# Side-chain recognition between a minibinder and a GCN5-related N-acetyltransferase

The surface covered by this binder is a patchwork of helices and loops, where aromatic side chains lie among arginines, a lysine and an aspartate. It belongs to a GCN5-related N-acetyltransferase from Alphaproteobacteria, and its partner is a 93-residue minibinder. All structures described here are models, and the effects on binding are computed estimates that no experiment has tested.

Target sequence: MEERASLETRWLDLTRRQMPEAAAERGWPIRFDHCFQRVLLDNAVRGVWYDAITGRPAYRHAPADILVTAIELGEAALAGRADISDLNRRSLTWRGKRGPSA

Starting binder sequence: EEFRPIRLSEEKARAFLKSLKGRPGDDYEESFIRWVREGKLTLGFIRHIFEVEDEPFYKNAIRLAKKNGIPPEVIRLFRKLLREYREWKRRNQ

The two are predicted to dock like this:
Amino acid sequence: MEERASLETRWLDLTRRQMPEAAAERGWPIRFDHCFQRVLLDNAVRGVWYDAITGRPAYRHAPADILVTAIELGEAALAGRADISDLNRRSLTWRGKRGPSA
Amino acid sequence: EEFRPIRLSEEKARAFLKSLKGRPGDDYEESFIRWVREGKLTLGFIRHIFEVEDEPFYKNAIRLAKKNGIPPEVIRLFRKLLREYREWKRRNQ
């Protein structure tokens, strides 16, 4: 659907351009598009995203409500309303990793 | 050093990533290949992709990296990540 295609376009622009640019300017602990995609999808599903989303690429197979939630989290991080370090720590915790990875 | 570019052909990168298919994981292939193509691939970038994985992944990645002729420094990174995972798991039991 074109509405779905619009969400996918927003997702890619968010994770591949907007958030990496912000990370460089603001000194975020993660800075790569795939890191943002992991962090946002994990937090949207509140766990390890590939336990809840089957198929690849993830952004084409995620339920619309999950993709919208992930996009909104990224936009909130850009606006300073969500803490990207906290979101990353939650993601790593769900995956069995310790939080203070730089 | 972790920011120093790694020499890896796009062809070998694609073969390695293809061999990793068939298990759950993050969606990093397009980003990885873009960085290889642009000459920007580094150990730091690879660490950021794979540091979230688990023991079965690292064991498999080491085996497949050797098979696909991936540079030794990347294989050593996977071994380091495996050790870090085991140490973390041991402490959190």

Each step makes one or more substitutions in the binder and is compared with the baseline, the best design up to that point.

## 1. p.Gly25Ile

The loop substitution p.Gly25Ile ranks lower than the starting design, which stays the baseline. Binder Gly25 makes a backbone hydrogen bond to target Arg56, whereas the isoleucine variant cannot be placed reliably on the target. A branched side chain may crowd the loop or restrict a backbone shape that glycine adopts easily.

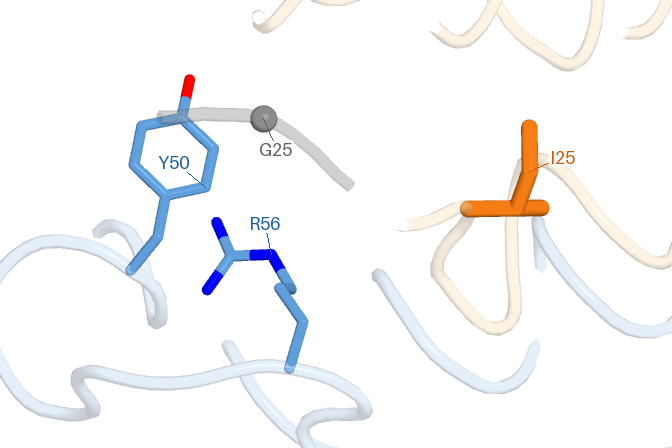
The p.Gly25Ile variant is laid onto the earlier pose near target Tyr50 and Arg56, with the old residue gray, the new side chain orange and target residues blue. Dashes in these pictures mark polar contacts in a single prediction; the description keeps to bonds found in a majority of the models.

## 2. p.His48Tyr and p.Ile49Phe

With p.His48Tyr and p.Ile49Phe in helix 3, predicted binding is weaker, and neither is kept. Binder His48 rests against target Phe32 and Cys35, while binder Ile49 meets target His34 through packing and a backbone hydrogen bond. The variant has no dependable bound arrangement. The larger rings may not fit here, although their effects cannot be separated.

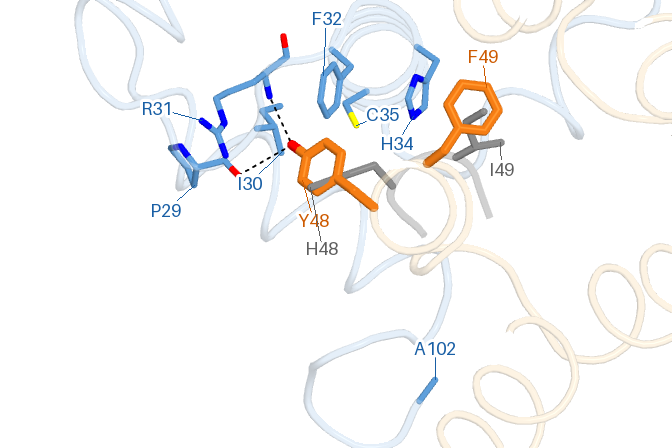
The substitutions p.His48Tyr and p.Ile49Phe are shown with target residues including Phe32, His34 and Cys35.

## 3. p.Gly44Ala and p.Val52Trp

Combining p.Gly44Ala in helix 3 with p.Val52Trp in the following loop comes out ahead in the prediction, and both enter the baseline. Binder position 44 only grazes target Phe32, before and after. Binder Val52 lies against target Arg38 and Arg95, whereas tryptophan spreads over target Leu92 and the loop from Lys97 to Pro100.

The binder also shifts. Its Glu51 moves a backbone hydrogen bond from target Lys97 to Arg98, its Glu53 exchanges a backbone hydrogen bond for a salt bridge with that lysine, and its Tyr58 loses a hydrogen bond to the same residue. The broad indole surface plausibly helps, but this step isolates neither substitution.

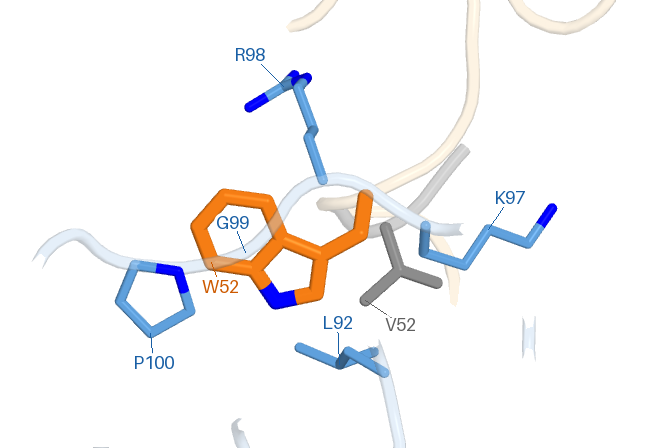
The p.Val52Trp site appears with target Leu92 and Lys97 to Pro100, with the old binder laid onto the new pose.

## 4. p.Phe45Leu

Predicted binding is far weaker with p.Phe45Leu in helix 3, so the baseline stands. Binder Phe45 sits against target Phe32, and with leucine no convincing complex emerges. Since leucine is also hydrophobic, the result suggests that the flat shape or reach of an aromatic ring matters.

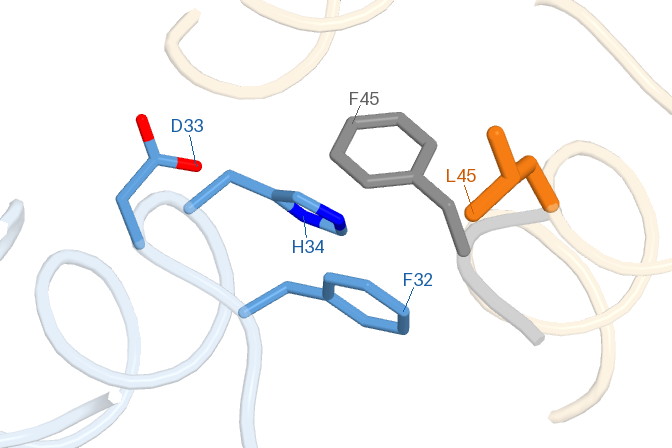
The substitution p.Phe45Leu is shown beside target Phe32, Asp33 and His34.

## 5. p.Phe3Glu

The substitution p.Phe3Glu, in the loop near the binder's amino terminus, ranks far higher and is carried forward. Phenylalanine makes only glancing contact with target Arg31, while glutamate forms a salt bridge with it. Pairing opposite charges appears to suit this spot much better, even though binder Asp26 loses its salt bridge with target Arg95.

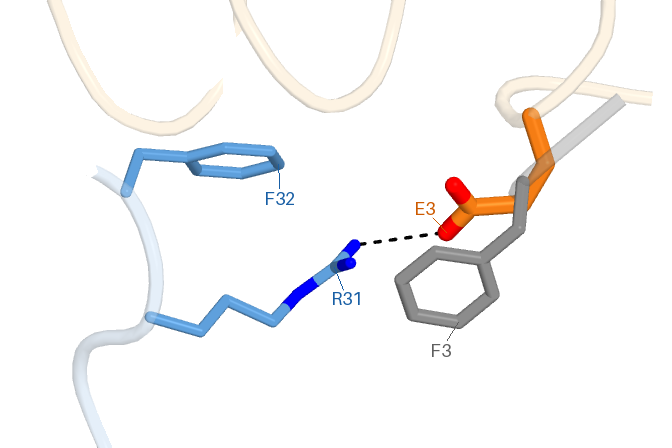
The substitution p.Phe3Glu is shown with target Arg31 and Phe32.

## 6. p.Trp52Val

Restoring the loop valine through p.Trp52Val comes out behind in the prediction, and tryptophan stays. Valine keeps contact with target Leu92 and adds a backbone hydrogen bond to target Lys97, but gives up the stretch from Arg98 to Pro100. Binder Tyr28 leaves target His34, and binder Glu53 loses its salt bridge to target Lys97. Polar links gained by binder Gly25 and Asp26 apparently do not compensate. Because binder Ala44 is unchanged, this comparison supports tryptophan itself in the present background.

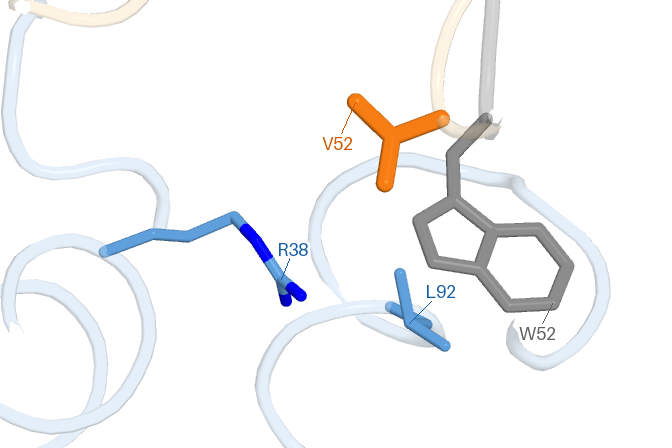
The p.Trp52Val site appears with target Arg38 and Leu92, with the old binder laid onto the new pose.

## 7. p.Glu30Asp and p.Phe45Tyr

Together, p.Glu30Asp in helix 2 and p.Phe45Tyr in helix 3 make predicted binding far stronger, giving a new baseline. The shorter binder Asp30 preserves the salt bridge with target Arg16 and also meets target Tyr59. Binder Tyr45 keeps its ring against target Phe32, trading contact with target His34 for a hydrogen bond to target Asp33.

Binder Ser31 loses its own bond to that aspartate, while binder Gly25, Asp26 and Asp27 gain contacts with target Arg56, Arg95 and Pro57, respectively. The added hydroxyl, the shorter acid or both could account for the gain.

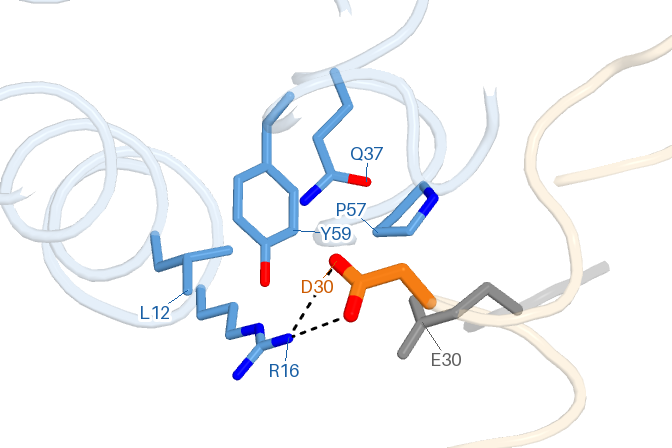
The substitution p.Glu30Asp is shown with target residues including Arg16, Pro57 and Tyr59.

## 8. p.Pro24Tyr and p.Gly25Ile

The adjacent loop substitutions p.Pro24Tyr and p.Gly25Ile rank lower and are set aside. Binder Pro24 leans on target Tyr50, but tyrosine merely brushes target Lys97. Isoleucine loses glycine's backbone hydrogen bond to target Arg56 and finds no lasting partner.

Neighboring contacts reorganize: binder Arg23 takes over target Tyr50, binder Asp26 switches its salt bridge from target Arg95 to Arg56, and binder Asp27 no longer lies against target Trp49 and Pro57. With step 1, this suggests that the loop's fit depends on its backbone shape.

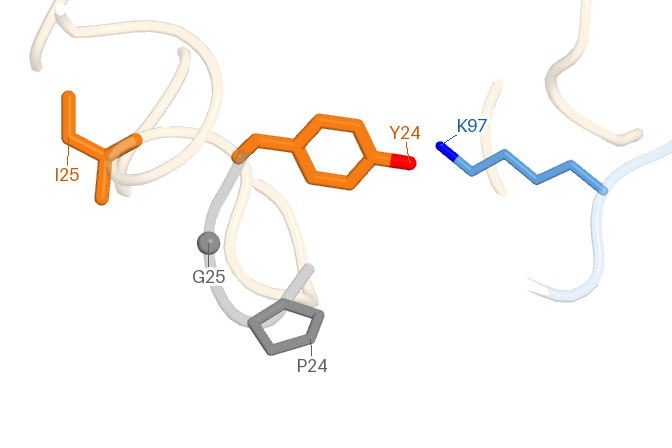
The substitutions p.Pro24Tyr and p.Gly25Ile appear with target Lys97, with the old binder laid onto the new pose.

## 9. p.Tyr28Asp and p.Trp52His

A variant carrying p.Tyr28Asp in helix 2 and the loop substitution p.Trp52His falls far behind in the prediction, leaving the baseline intact. Binder Tyr28 contacts target His34, whereas aspartate engages nothing consistently. Binder His52 retains target Leu92 and Pro100 and hydrogen bonds to the backbone of target Arg98, but covers less of that loop than tryptophan. Binder Gly25, Asp30 and Ser31 also lose contacts. Reduced aromatic surface at either position may contribute.

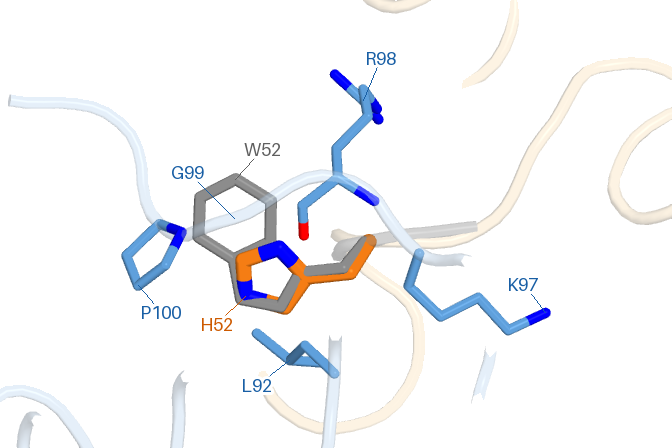
The substitution p.Trp52His is shown with target Leu92 and Lys97 to Pro100.

## 10. p.Asp27Arg and p.Tyr45Trp

Pairing the loop substitution p.Asp27Arg with p.Tyr45Trp in helix 3 ranks far lower, and both are dropped. Binder Asp27 nestles among target Trp49, Arg56, Pro57 and Ala58, hydrogen bonding to the alanine's backbone, while binder Tyr45 engages target Phe32 and Asp33. The variant's placement is too uncertain to assign contacts. Arginine would bring bulk and positive charge near target Arg56, and tryptophan is wider than tyrosine and lacks its hydroxyl, so either could be responsible.

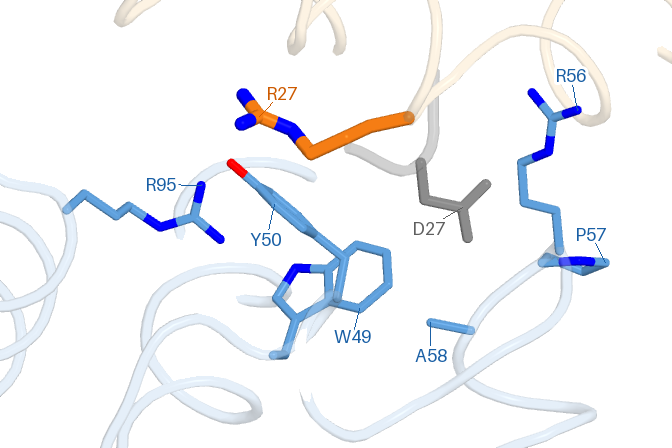
The substitution p.Asp27Arg is shown with target residues including Trp49, Arg56, Pro57 and Ala58.

## 11. p.Ile49Thr

Predicted binding is essentially unchanged by p.Ile49Thr in helix 3, and the baseline keeps isoleucine. Both side chains lie against target His34, and threonine adds a hydrogen bond to it. Binder Ser31 meanwhile moves its hydrogen bond from target His34 to Asp33, binder Tyr45 gains contact with the histidine, and binder Gly25 and Asp30 lose contacts. These changes seem to cancel, illustrating that a new hydrogen bond need not be a net benefit.

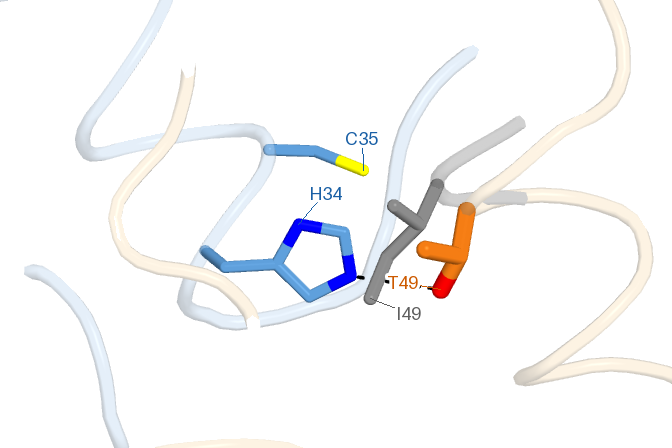
The substitution p.Ile49Thr is shown beside target His34 and Cys35.

## 12. p.Trp52Val

Applied to the current baseline, the loop substitution p.Trp52Val ranks higher and is adopted. Valine again relinquishes target Arg98 to Pro100, but now rests against target Arg38 as well as Leu92. Binder Asp26 gains a hydrogen bond to target Trp49, and binder Trp88 settles against target Lys97. Binder Glu53 loses its salt bridge to that lysine, and binder Asp27 and Asp30 lose some packing.

The outcome reverses that of step 6, and the two backgrounds differ only by p.Glu30Asp and p.Phe45Tyr. Those substitutions may seat the binder in a way that suits the smaller side chain.

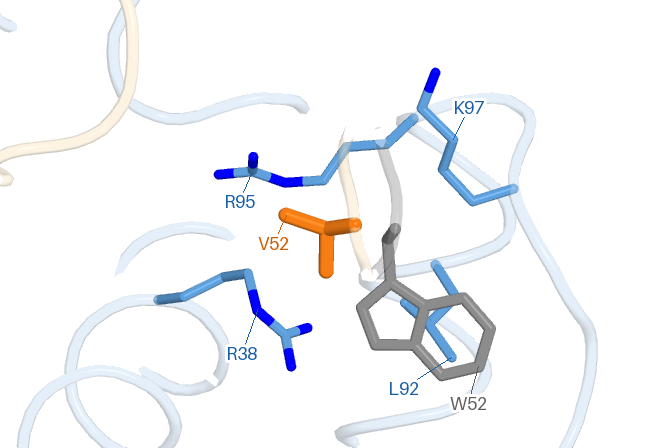
The p.Trp52Val site appears with target Arg38, Leu92, Arg95 and Lys97, with the old binder laid onto the new pose.

## 13. p.Ala44Ile

The helix 3 substitution p.Ala44Ile comes out about level in the prediction, so alanine remains. Either residue touches target Phe32, and binder Val52 gains a backbone hydrogen bond to target Lys97 in the variant. The position appears to tolerate extra hydrophobic bulk without profiting from it.

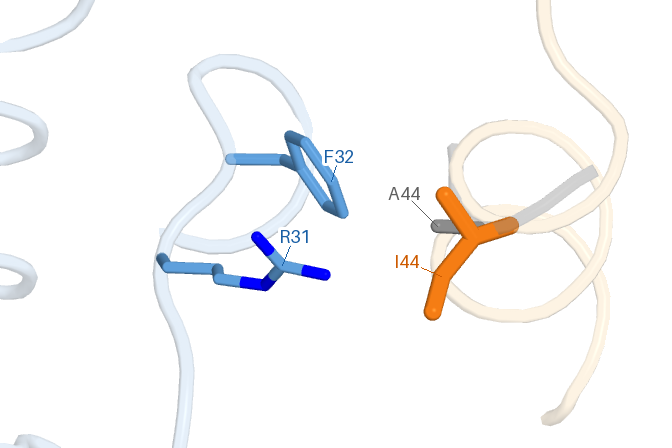
The substitution p.Ala44Ile is shown with target Arg31 and Phe32.

## 14. p.Tyr45Met and p.Val52Glu

With p.Tyr45Met in helix 3 and p.Val52Glu in the next loop, predicted binding is far weaker, and the baseline holds. Binder Tyr45 engages target Phe32 and Asp33, and binder Val52 meets target Arg38 and Leu92, but the variant yields no trustworthy complex. Methionine removes both ring and hydroxyl, while glutamate would put a charge beside the target leucine. Either could be costly, despite the basic residues nearby.

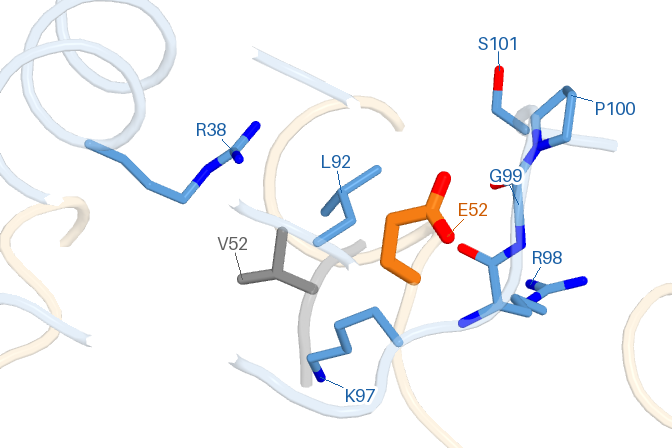
The substitution p.Val52Glu is shown with target Arg38, Leu92 and Lys97 to Ser101.

## 15. p.Glu53Tyr

The loop substitution p.Glu53Tyr ranks lower and is not retained. Both side chains only skim target Lys97, so direct contacts do not explain the difference. Elsewhere, binder Asp26 loses target His34 and Trp49, and binder Trp88 leaves target Lys97, while binder Asp27 and Asp30 recover some packing. Removing negative charge near a basic loop may play a part.

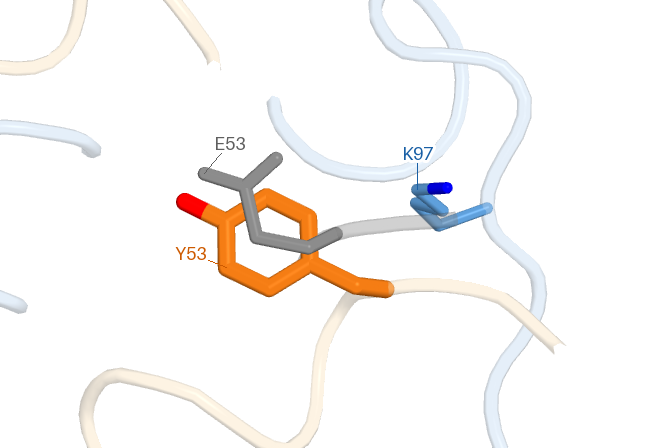
The substitution p.Glu53Tyr is shown beside target Lys97.

## 16. p.Tyr45Phe and p.Val52His

The combination of p.Tyr45Phe in helix 3 and the loop substitution p.Val52His comes out far behind in the prediction and is discarded. Binder Phe45 contacts target Phe32 and His34 but lacks the hydroxyl to bond with target Asp33. Binder His52 keeps target Leu92, exchanges target Arg38 for Lys97 and hydrogen bonds to the backbone of target Arg98.

Among other changes, binder Trp35 loses its hydrogen bond to target Asp33, while binder Ser31 turns from target His34 to that aspartate. The result is consistent with a useful tyrosine hydroxyl, though histidine may share the blame.

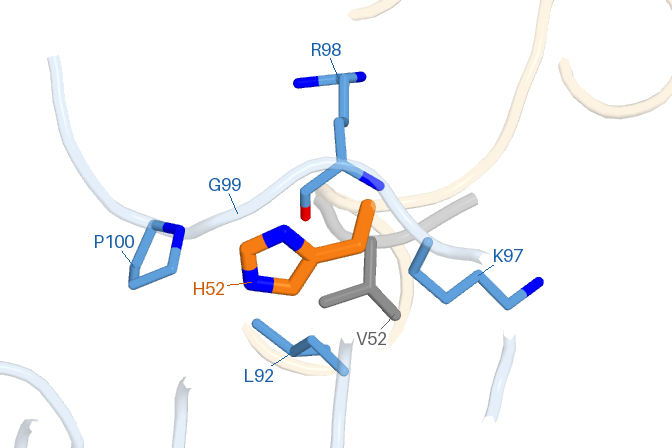
The p.Val52His site appears with target Leu92 and Lys97 to Pro100, with the old binder laid onto the new pose.

## The resulting design

The best design is the baseline established in step 12. It carries p.Phe3Glu, p.Glu30Asp, p.Gly44Ala and p.Phe45Tyr, with position 52 back at valine. It ranks far higher than the start, and its interface is predicted with confidence.

Final binder sequence: EEERPIRLSEEKARAFLKSLKGRPGDDYEDSFIRWVREGKLTLAYIRHIFEVEDEPFYKNAIRLAKKNGIPPEVIRLFRKLLREYREWKRRNQ

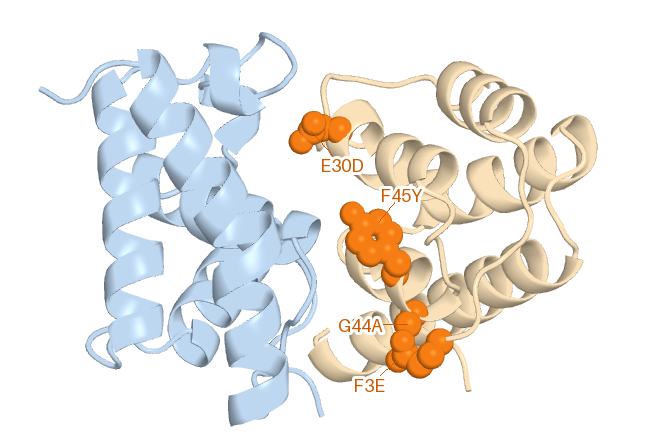
The whole final complex shows the target in pale blue and the binder in pale orange, with side chains that differ from the start as orange spheres.

## What this target wants from a binder

The predictions favor a largely aromatic cluster around target Phe32, Asp33 and His34, supplied by binder Tyr28, Trp35, Tyr45, His48 and Ile49. At binder position 45, tyrosine offers both a ring and a hydrogen bond, although its advantage appears only alongside p.Glu30Asp. Leucine there ranks far below phenylalanine. Binder position 44 accepts alanine or isoleucine, and position 49 isoleucine or threonine, but enlarging positions 48 and 49 together is disfavored.

Around this cluster, the predictions favor acids facing the target's basic residues. Binder Glu3 opposite target Arg31 is the clearest case, and binder Asp26, Asp30 and Asp54 pair with target Arg95, Arg16 and Lys97, respectively. Glutamate is also preferred to tyrosine at binder position 53. The binder loop from Pro24 to Asp27 is best kept compact and acidic, since every variant with a larger residue there ranks lower.

At binder position 52, the predictions favor a hydrophobic side chain against target Leu92, while histidine and glutamate, tried only in pairs, accompany large losses. Whether valine or tryptophan ranks higher depends on the rest of the interface, so that choice deserves retesting whenever other positions change.